Biochemist: We have a nanobody against a DUF1844 domain-containing protein from the PVC group of bacteria. Residues are numbered sequentially along each chain as shown.
Target: MPEASFSFFVTTLAMQATIALGDVPEPQTNKSQENLPQAKFIVDTLGMLQEKTKGNLTQEEAALIEGVLYELRMSYVQKTGGKK
Starting nanobody: QVQLVESGGGLVQTGGSLRLSCAASGRTFLIISTGWFRQAPGKEREFVSSIDVFDGKTFYANSVKGRFTISRDNAKNTVYLQMNSLKAEDTAVYYCAASYDPTQPLISPSVANYWGQGTQVTVSS

Predicted starting complex, target first:
Amino acid sequence: MPEASFSFFVTTLAMQATIALGDVPEPQTNKSQENLPQAKFIVDTLGMLQEKTKGNLTQEEAALIEGVLYELRMSYVQKTGGKK
Amino acid sequence: QVQLVESGGGLVQTGGSLRLSCAASGRTFLIISTGWFRQAPGKEREFVSSIDVFDGKTFYANSVKGRFTISRDNAKNTVYLQMNSLKAEDTAVYYCAASYDPTQPLISPSVANYWGQGTQVTVSS
């Protein structure tokens, strides 16, 4: 188990959201499934973490969560905006 | 998506050294481990070495232990394979691979989720 860190925690959540968006298959089952309510919850959680930690992150940590949120929100919008 | 680009291959004499690089781009936050596999003509792709992103644990095939060293530059999303004391049997196309599976070490091709295009390493007498 790696040491606890902001970067590791954010990465773990980001991977779970990416799986929930259906953007990559679940590693253990190798199946892709969308669970958009779960994806939204995780993305919103990351957004909350970014806000609660504002001003208290290293440059690397801030860049990581900003980039993760950008990518995940773009995917979420595509999944909801591209489907009627 | 994740893209992997290898560099550093080439022609070298027996006993020589090469350093391979694998630069990752795209959604690099997905990468839990990165490693190297190789394939000689007429043979199956075989494991060479891998490194876990967060705890830095390294793995080596028995045939390369003591001669090859894997390392990672976290700031550049780049993994290196330093190959020393090269032998003719090291001649192969070397492929960078990456995995987002946190439950399995990247020591088998079946664990890899992403592959580079490969770089040729030729070791001559």
Where does the nanobody sit?

Structural biologist: Mostly against helical parts of the target, with a nearby loop at Asp23 to Pro25. The surface mixes greasy residues, such as the target's Phe8, Ala14, Met15 and Val68, with acidic ones, notably its Asp23 and Glu71. From the binder, Arg27, Phe29 and Leu30 in CDR1, Phe54 and Asp55 in CDR2, and Tyr100, Asp101 and Pro102 in CDR3 make the contacts. All of this, structures and outcomes alike, comes from a prediction model; no assay has measured any of it.

Biochemist: Start with Leu30Asn+Tyr100Phe, in CDR1 and CDR3. Is this variant predicted to be the better binder?

Structural biologist: No, it is predicted to be much worse, so the starting design remains the best design so far. There, Leu30 rests on the target's Thr18, while Tyr100 touches Val24 and Pro27 and its side chain hydrogen-bonds to the backbone of Pro25. In the variant, neither new residue settles into a reliable position. Phenylalanine lacks the hydroxyl needed for that hydrogen bond, which may contribute, but the two mutations can't be separated.

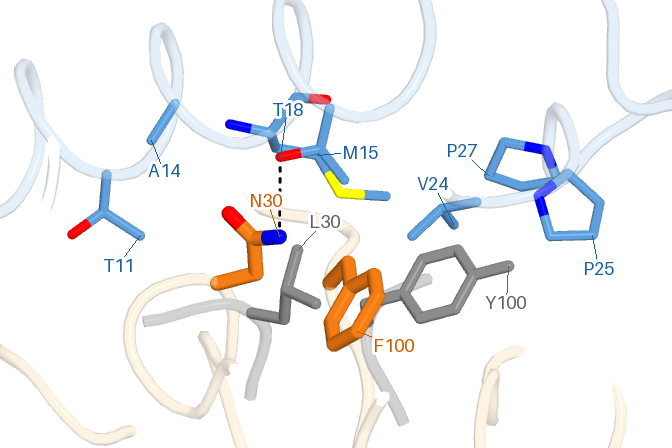
Close-up of Leu30Asn+Tyr100Phe, with the old side chains in gray, the new ones in orange and target residues including Thr18, Val24 and Pro25 in blue. Here and below, any dashes link polar atoms that lie close in one sampled model; some don't hold up in repeat predictions, and the text doesn't count them.

Biochemist: Now two neighbours in CDR3, Pro102Phe+Thr103Glu. How do they affect binding to the target?

Structural biologist: Favourably: predicted binding improves by a large margin, and this becomes the best design so far. Pro102 already touches the target's Met15, and Phe102 keeps that contact. Thr103 only grazes the target's Gln28, whereas Glu103 hydrogen-bonds to it. The larger hydrophobic side chain and the new polar contact both plausibly help, though the pair doesn't tell us how to share the credit.

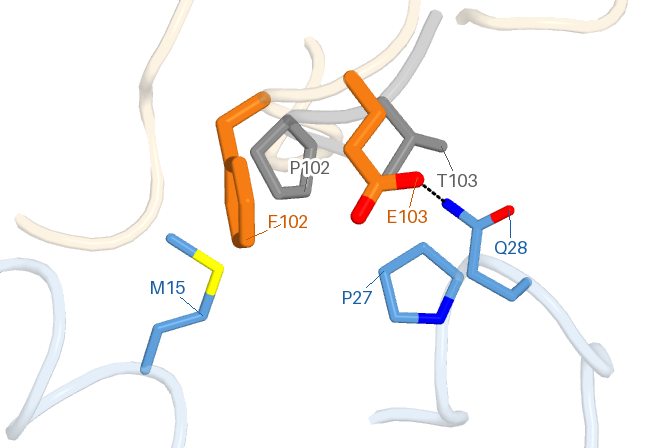
Close-up of Pro102Phe+Thr103Glu, with the target's Met15, Pro27 and Gln28.

Biochemist: Keeping Phe102, take Tyr100Leu+Glu103Arg. Is that variant a stronger binder?

Structural biologist: No, it's predicted to be a far weaker one, and the best design so far stands. Leu100 touches the target's Met15 and Val24 but loses Pro27 and the hydrogen bond to the backbone of Pro25, which leucine's side chain cannot make. Arg103 gives up the hydrogen bond to Gln28 for a faint touch on Pro27. Elsewhere, the binder's Arg27 loses its salt bridge with the target's Glu71. Which mutation does more harm is unclear.

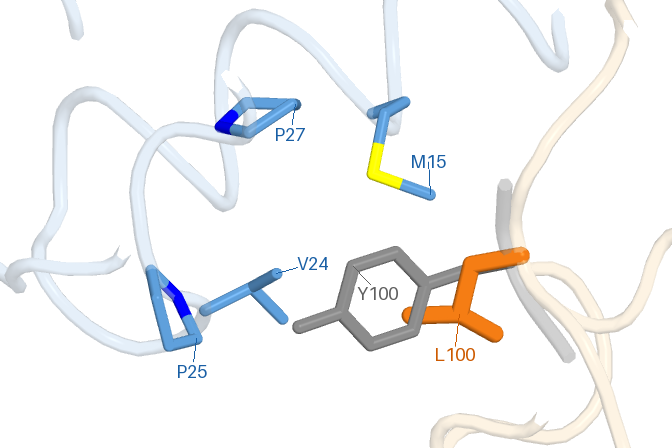
Close-up of Tyr100Leu, with the target's Met15, Val24, Pro25 and Pro27.

Biochemist: Over to CDR2, and a single mutation: Phe54Ile. Would you expect the variant to bind better?

Structural biologist: No, much worse, according to the prediction, so it isn't carried forward. Phe54 lies across the target's Pro2, Ser7, Phe8 and Thr11. Ile54 has no dependable placement, so none of those contacts can be counted on. Isoleucine is still hydrophobic, but it is smaller and has no aromatic ring, which suggests that greasiness alone isn't enough here.

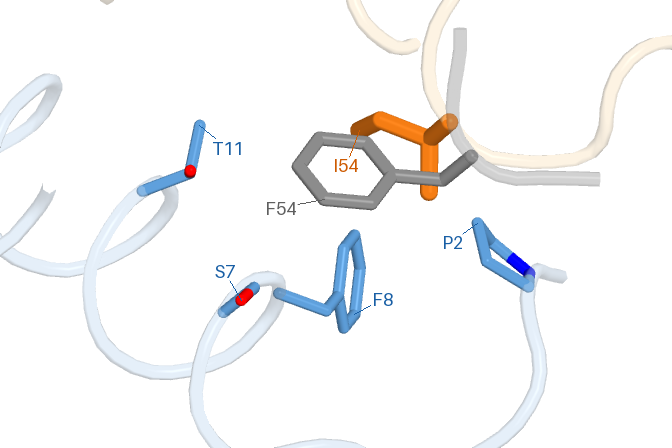
Close-up of Phe54Ile, with the target's Pro2, Ser7, Phe8 and Thr11.

Biochemist: Characterise the effect of Asp52Asn+Leu106Arg, one mutation in CDR2 and one in CDR3.

Structural biologist: Unfavourable: predicted binding suffers badly, and the best design so far is unchanged. The contacts don't explain why. Neither Asp52 nor Leu106 holds a steady contact with the target beforehand; afterwards Asn52 just brushes the target's Pro2 and Arg106 still has no steady partner. The cause could lie within the nanobody itself, but nothing here shows that.

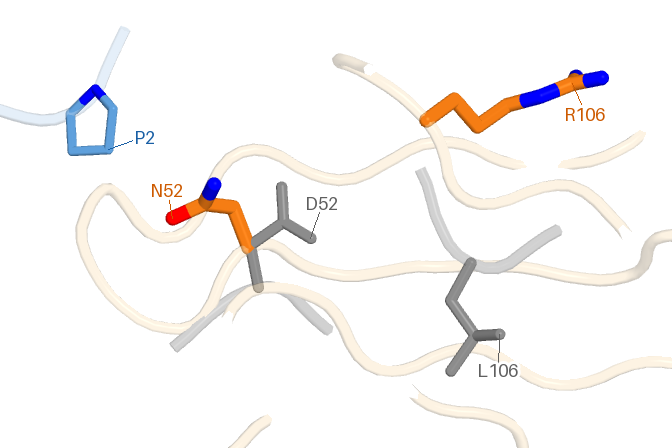
Close-up of Asp52Asn+Leu106Arg, with the target's Pro2.

Biochemist: Arg27Lys keeps the positive charge in CDR1. Is it a stronger binder?

Structural biologist: No, it's predicted to be weaker, though the drop is not among the large ones. The best design so far keeps Arg27, which forms salt bridges with both Asp23 and Glu71 of the target. Lys27 holds on to Asp23 only. Arginine's broader charged group is probably better suited to staying in touch with two acidic residues.

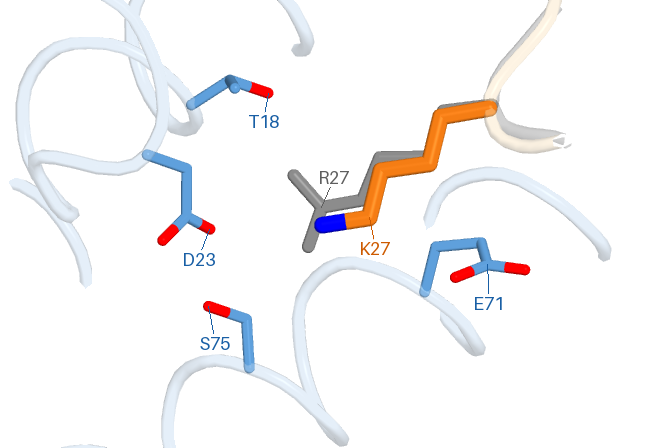
Close-up of Arg27Lys, with the target's Thr18, Asp23, Glu71 and Ser75.

Biochemist: Back in CDR2, is the Phe54Met+Asp55Trp variant predicted to be better?

Structural biologist: No, predicted much worse, and it is dropped. In the best design so far, Phe54 covers Pro2, Ser7, Phe8 and Thr11 of the target, and Asp55 also touches Pro2. The model is unsure where either Met54 or Trp55 goes. Methionine is hydrophobic but not aromatic, so the loss of the ring may matter, yet the bulky tryptophan arrives with it and could be equally to blame.

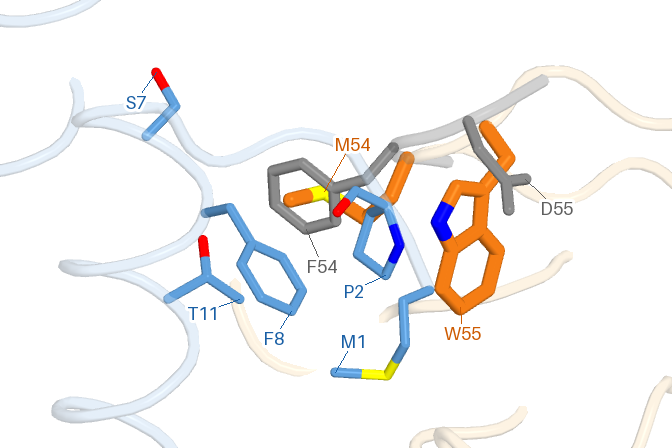
Close-up of Phe54Met+Asp55Trp, with target residues including Pro2, Phe8 and Thr11.

Biochemist: What does Leu30Glu+Tyr100Asn do to binding?

Structural biologist: It is unfavourable, with a large predicted loss; the best design so far stays put. Leu30 gives up Thr18 of the target, and Glu30 lies against Met15 instead. Asn100 also touches Met15 but loses Val24, Pro27 and the hydrogen bond to the backbone of Pro25. The hydrogen bond from Glu103 to Gln28 disappears too. Placing a charged and a small polar side chain against greasy Met15 looks a poor match, with the blame shared between them.

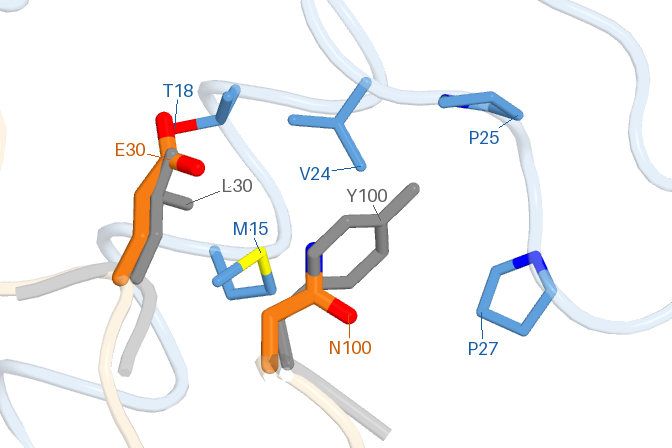
Close-up of Leu30Glu+Tyr100Asn, with target residues including Met15, Thr18, Val24 and Pro25.

Biochemist: Next, Arg27Tyr+Phe102Lys. Does this variant bind more strongly?

Structural biologist: No, the prediction is for much weaker binding, so Arg27 and Phe102 both stay. Arg27 bridges to the target's Asp23 and Glu71, and Phe102 rests on Met15. Neither replacement takes up a trustworthy position. Tyrosine cannot supply arginine's positive charge beside those acids, which may account for part of the loss; the share due to Lys102 can't be read from this pair.

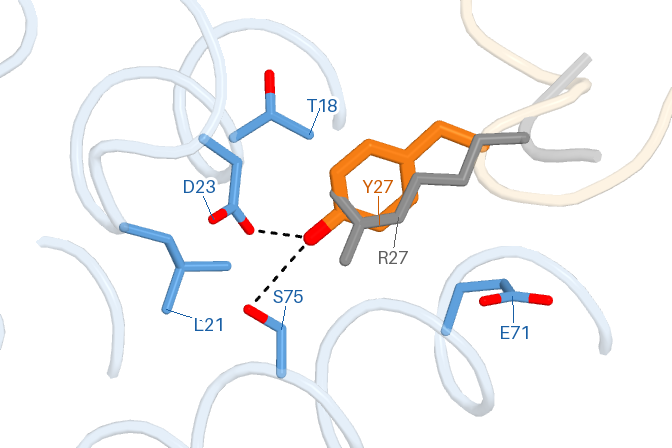
Close-up of Arg27Tyr, with the target's Thr18, Leu21, Asp23, Glu71 and Ser75.

Biochemist: And Phe54Leu+Asp55Pro in CDR2: the better binder or not?

Structural biologist: Not better; predicted far worse, with no change to the best design so far. The contacts of Phe54 with Pro2, Ser7, Phe8 and Thr11 of the target, and of Asp55 with Pro2, can no longer be relied on, because both new residues are poorly defined. Leucine, like isoleucine, lacks the aromatic ring, but proline may also reshape the loop, so the two effects remain tangled.

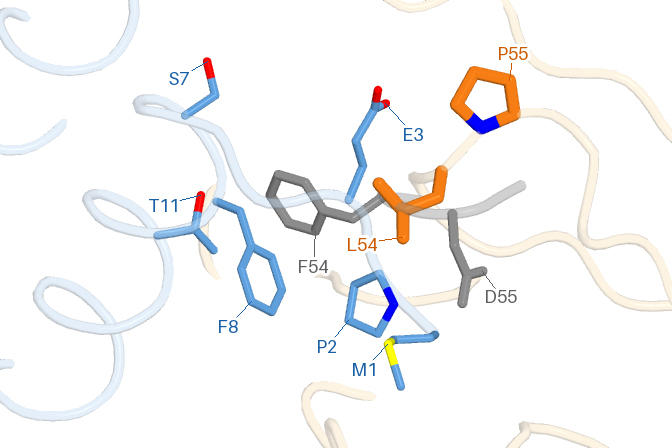
Close-up of Phe54Leu+Asp55Pro, with target residues including Pro2, Ser7, Phe8 and Thr11.

Biochemist: Characterise Phe29Asp+Leu30Phe in CDR1.

Structural biologist: Unfavourable, and strongly so in the prediction; the variant is set aside. Phe29 sits on the target's Ala14, Val68 and Glu71, with Leu30 next door on Thr18. Neither Asp29 nor Phe30 has a well-defined place. An acidic side chain fits badly against greasy Ala14 and Val68 and close to acidic Glu71, a likely part of the problem, although Phe30 isn't cleared.

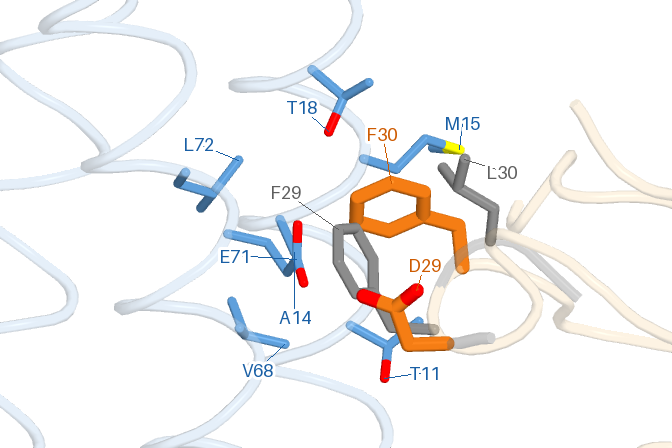
Close-up of Phe29Asp+Leu30Phe, with target residues including Ala14, Thr18, Val68 and Glu71.

Biochemist: Phe102Leu by itself, then. Is it a stronger binder?

Structural biologist: No, it is predicted to bind about as well, so the best design so far keeps Phe102. The contact moves from Met15 of the target to Thr12. Leucine is also hydrophobic and fairly large, which may be why it serves as a substitute here.

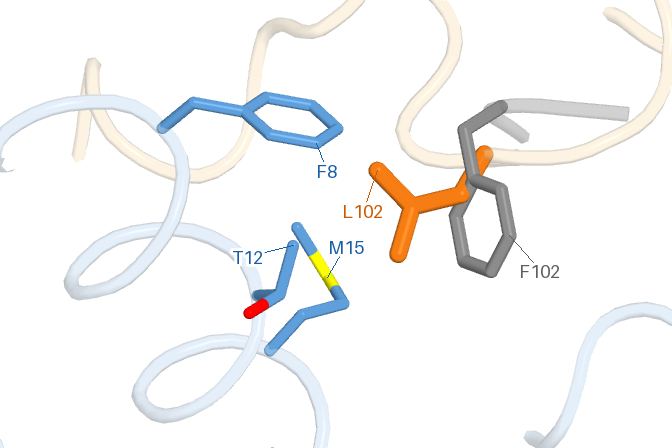
Close-up of Phe102Leu, with the target's Phe8, Thr12 and Met15.

Biochemist: Does adding a second mutation, Phe102Leu+Gln104Asn, give a better binder?

Structural biologist: No, predicted comparable to the best design so far, which again is kept. Leu102 touches Phe8 and Thr12 of the target, in place of Phe102's contact with Met15. Position 104 has no steady contact with either side chain, so a neutral result fits a residue that the interface hardly uses.

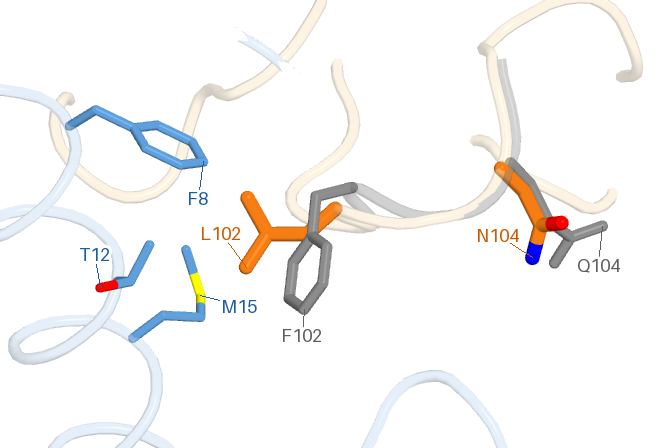
Close-up of Phe102Leu+Gln104Asn, with the target's Phe8, Thr12 and Met15.

Biochemist: Two tyrosines in CDR3 now: Asp101Tyr+Glu103Tyr. What is the effect?

Structural biologist: Unfavourable: predicted binding is worse, and the best design so far holds. Asp101 touches the target's Pro27, but Tyr101 only skims it. Glu103 trades its hydrogen bond with Gln28 for contacts with Met1 and Phe8. Tyr100 also loses its hydrogen bond to the backbone of Pro25. The new aromatic contacts apparently don't repay these losses, and the two mutations can't be judged separately.

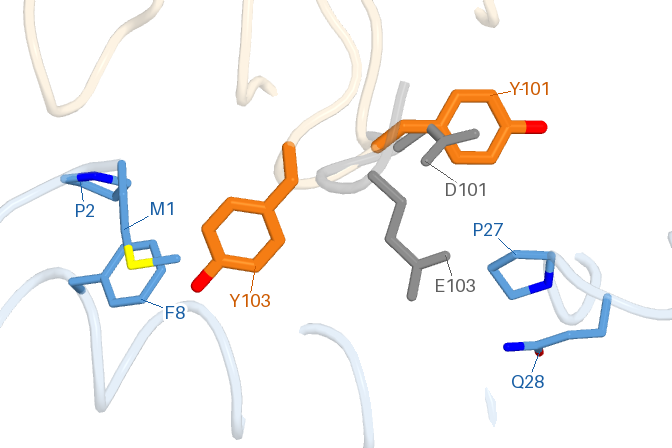
Close-up of Asp101Tyr+Glu103Tyr, with the target's Met1, Pro2, Phe8, Pro27 and Gln28.

Biochemist: Phe29Tyr adds just a hydroxyl. Is the variant predicted to be better?

Structural biologist: Yes, predicted better, and it becomes the best design so far. Tyr29 retains Phe29's contacts with Ala14, Val68 and Glu71 of the target and gains a hydrogen bond to Thr18. The likely reason is simple: the ring is preserved while the hydroxyl finds a polar partner. This comes despite the loss of Arg27's salt bridge with Glu71, which Arg27 still touches.

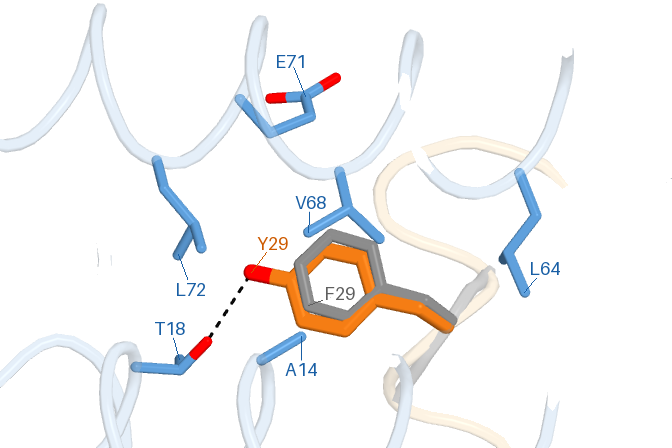
Close-up of Phe29Tyr, with target residues including Ala14, Thr18, Val68 and Glu71.

Biochemist: With Tyr29 in place, try Arg27Tyr alone. Does it bind more strongly?

Structural biologist: No, it is predicted to be a much weaker binder, and Arg27 remains. Arg27 touches the target's Asp23 and Glu71 and has a salt bridge with Asp23. Tyr27 can't be placed with confidence. Losing the positive charge next to two acids is the probable cause, and here no second mutation confuses the picture.

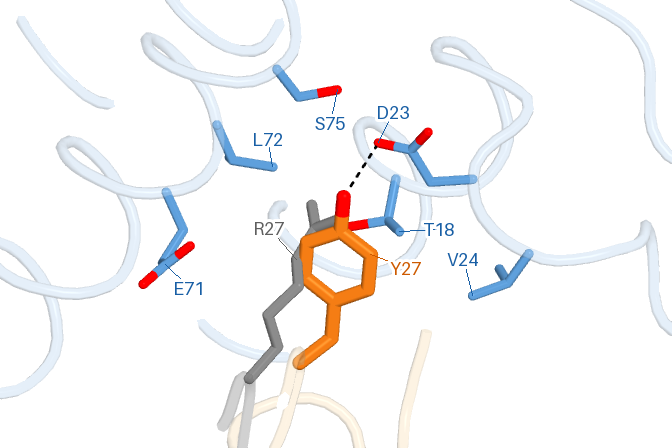
Close-up of Arg27Tyr, with target residues including Thr18, Asp23 and Glu71.

Biochemist: How does Thr34Met+Tyr100Arg, in CDR1 and CDR3, affect binding?

Structural biologist: Favourably: predicted binding improves, making this the best design so far. Arg100 keeps Tyr100's contacts with Met15 and Val24 of the target but gives up Pro27 and the hydrogen bond to the backbone of Pro25. Position 34 has no steady target contact before or after. The binder's Gln1 gains a side-chain hydrogen bond to the backbone of Asp23, yet the contacts don't clearly explain the gain or say which mutation brings it.

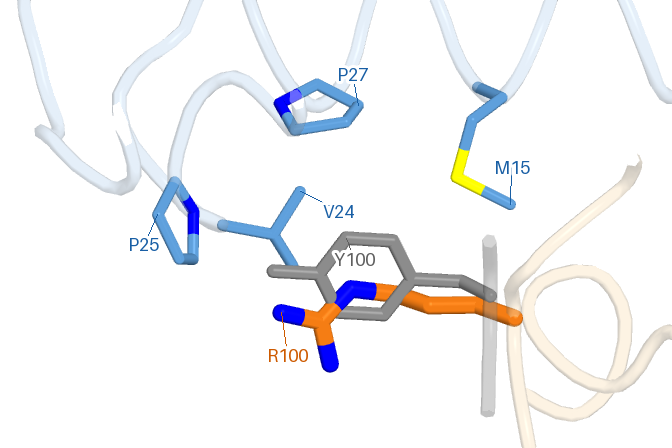
Close-up of Tyr100Arg, with the target's Met15, Val24, Pro25 and Pro27.

Biochemist: And Leu30Tyr+Phe102Tyr, measured against that design: the better binder?

Structural biologist: No, predicted much worse, so it isn't adopted. Leu30 touches Met15, Thr18 and Val24 of the target; Tyr30 loses Thr18. Phe102 spans Phe8, Thr11, Thr12 and Met15, while Tyr102 keeps only Phe8. Gln1's hydrogen bond to Asp23 also goes. The added hydroxyls may sit poorly in greasy surroundings, but the pair leaves open which one matters.

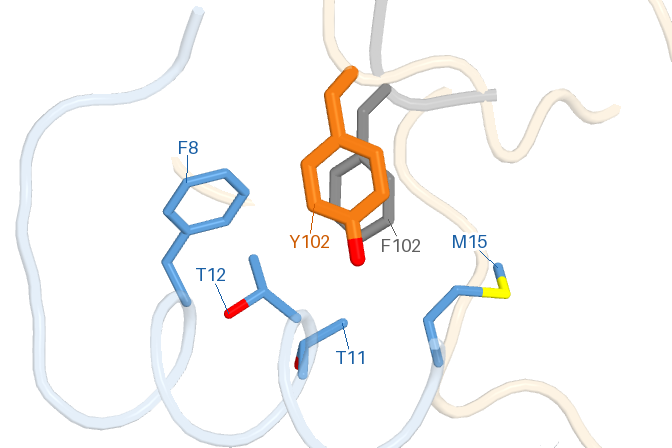
Close-up of Phe102Tyr, with the target's Phe8, Thr11, Thr12 and Met15.

Biochemist: Which design comes out on top overall?

Structural biologist: The one carrying Phe29Tyr, Thr34Met, Tyr100Arg, Pro102Phe and Thr103Glu. It is predicted to bind far better than the starting nanobody, with a confidently modelled interface.
Final nanobody: QVQLVESGGGLVQTGGSLRLSCAASGRTYLIISMGWFRQAPGKEREFVSSIDVFDGKTFYANSVKGRFTISRDNAKNTVYLQMNSLKAEDTAVYYCAASRDFEQPLISPSVANYWGQGTQVTVSS

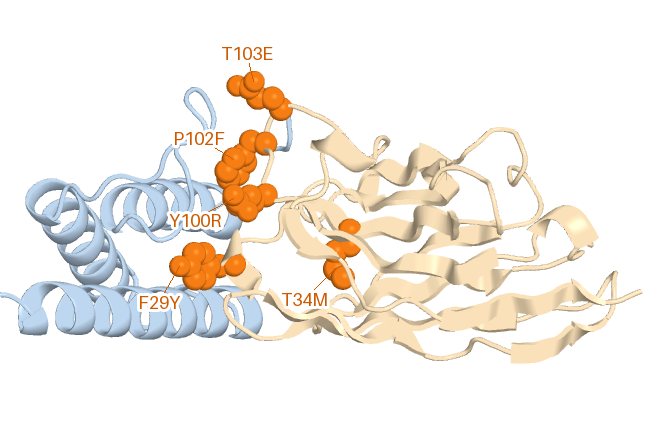
The whole final complex, with the target in pale blue, the binder in pale orange and the side chains that differ from the start as orange spheres.

Biochemist: So what does this target want from a binder?

Structural biologist: The predictions favor arginine at binder position 27, facing the target's Asp23 and Glu71; lysine is worse and tyrosine much worse, each tested alone. Position 29 wants an aromatic ring over Ala14 and Val68, preferably tyrosine, whose hydroxyl can reach Thr18. Position 54 wants phenylalanine against Pro2, Ser7, Phe8 and Thr11: isoleucine fails alone, and methionine and leucine fail in company.

Position 102 favors a sizeable hydrophobic side chain near Phe8, Thr12 and Met15, with phenylalanine and leucine about equal. Lysine and tyrosine there appear only in losing pairs, so the case against them is weaker. Leu30 is also best left alone for now: asparagine, glutamate, phenylalanine and tyrosine all coincide with large losses, but never by themselves.

Position 100 is less settled. Arginine appears in the best design, but alongside Thr34Met, while phenylalanine, leucine and asparagine all sit in losing pairs. Glu103 belongs to a winning pair, and replacing it with arginine or tyrosine goes with losses, again never alone. Above all, avoid removing the positive charge at 27 or the aromatic ring at 54. And don't assume that residues without target contacts are free to change: Asp52Asn+Leu106Arg is predicted to be costly for reasons the interface doesn't reveal.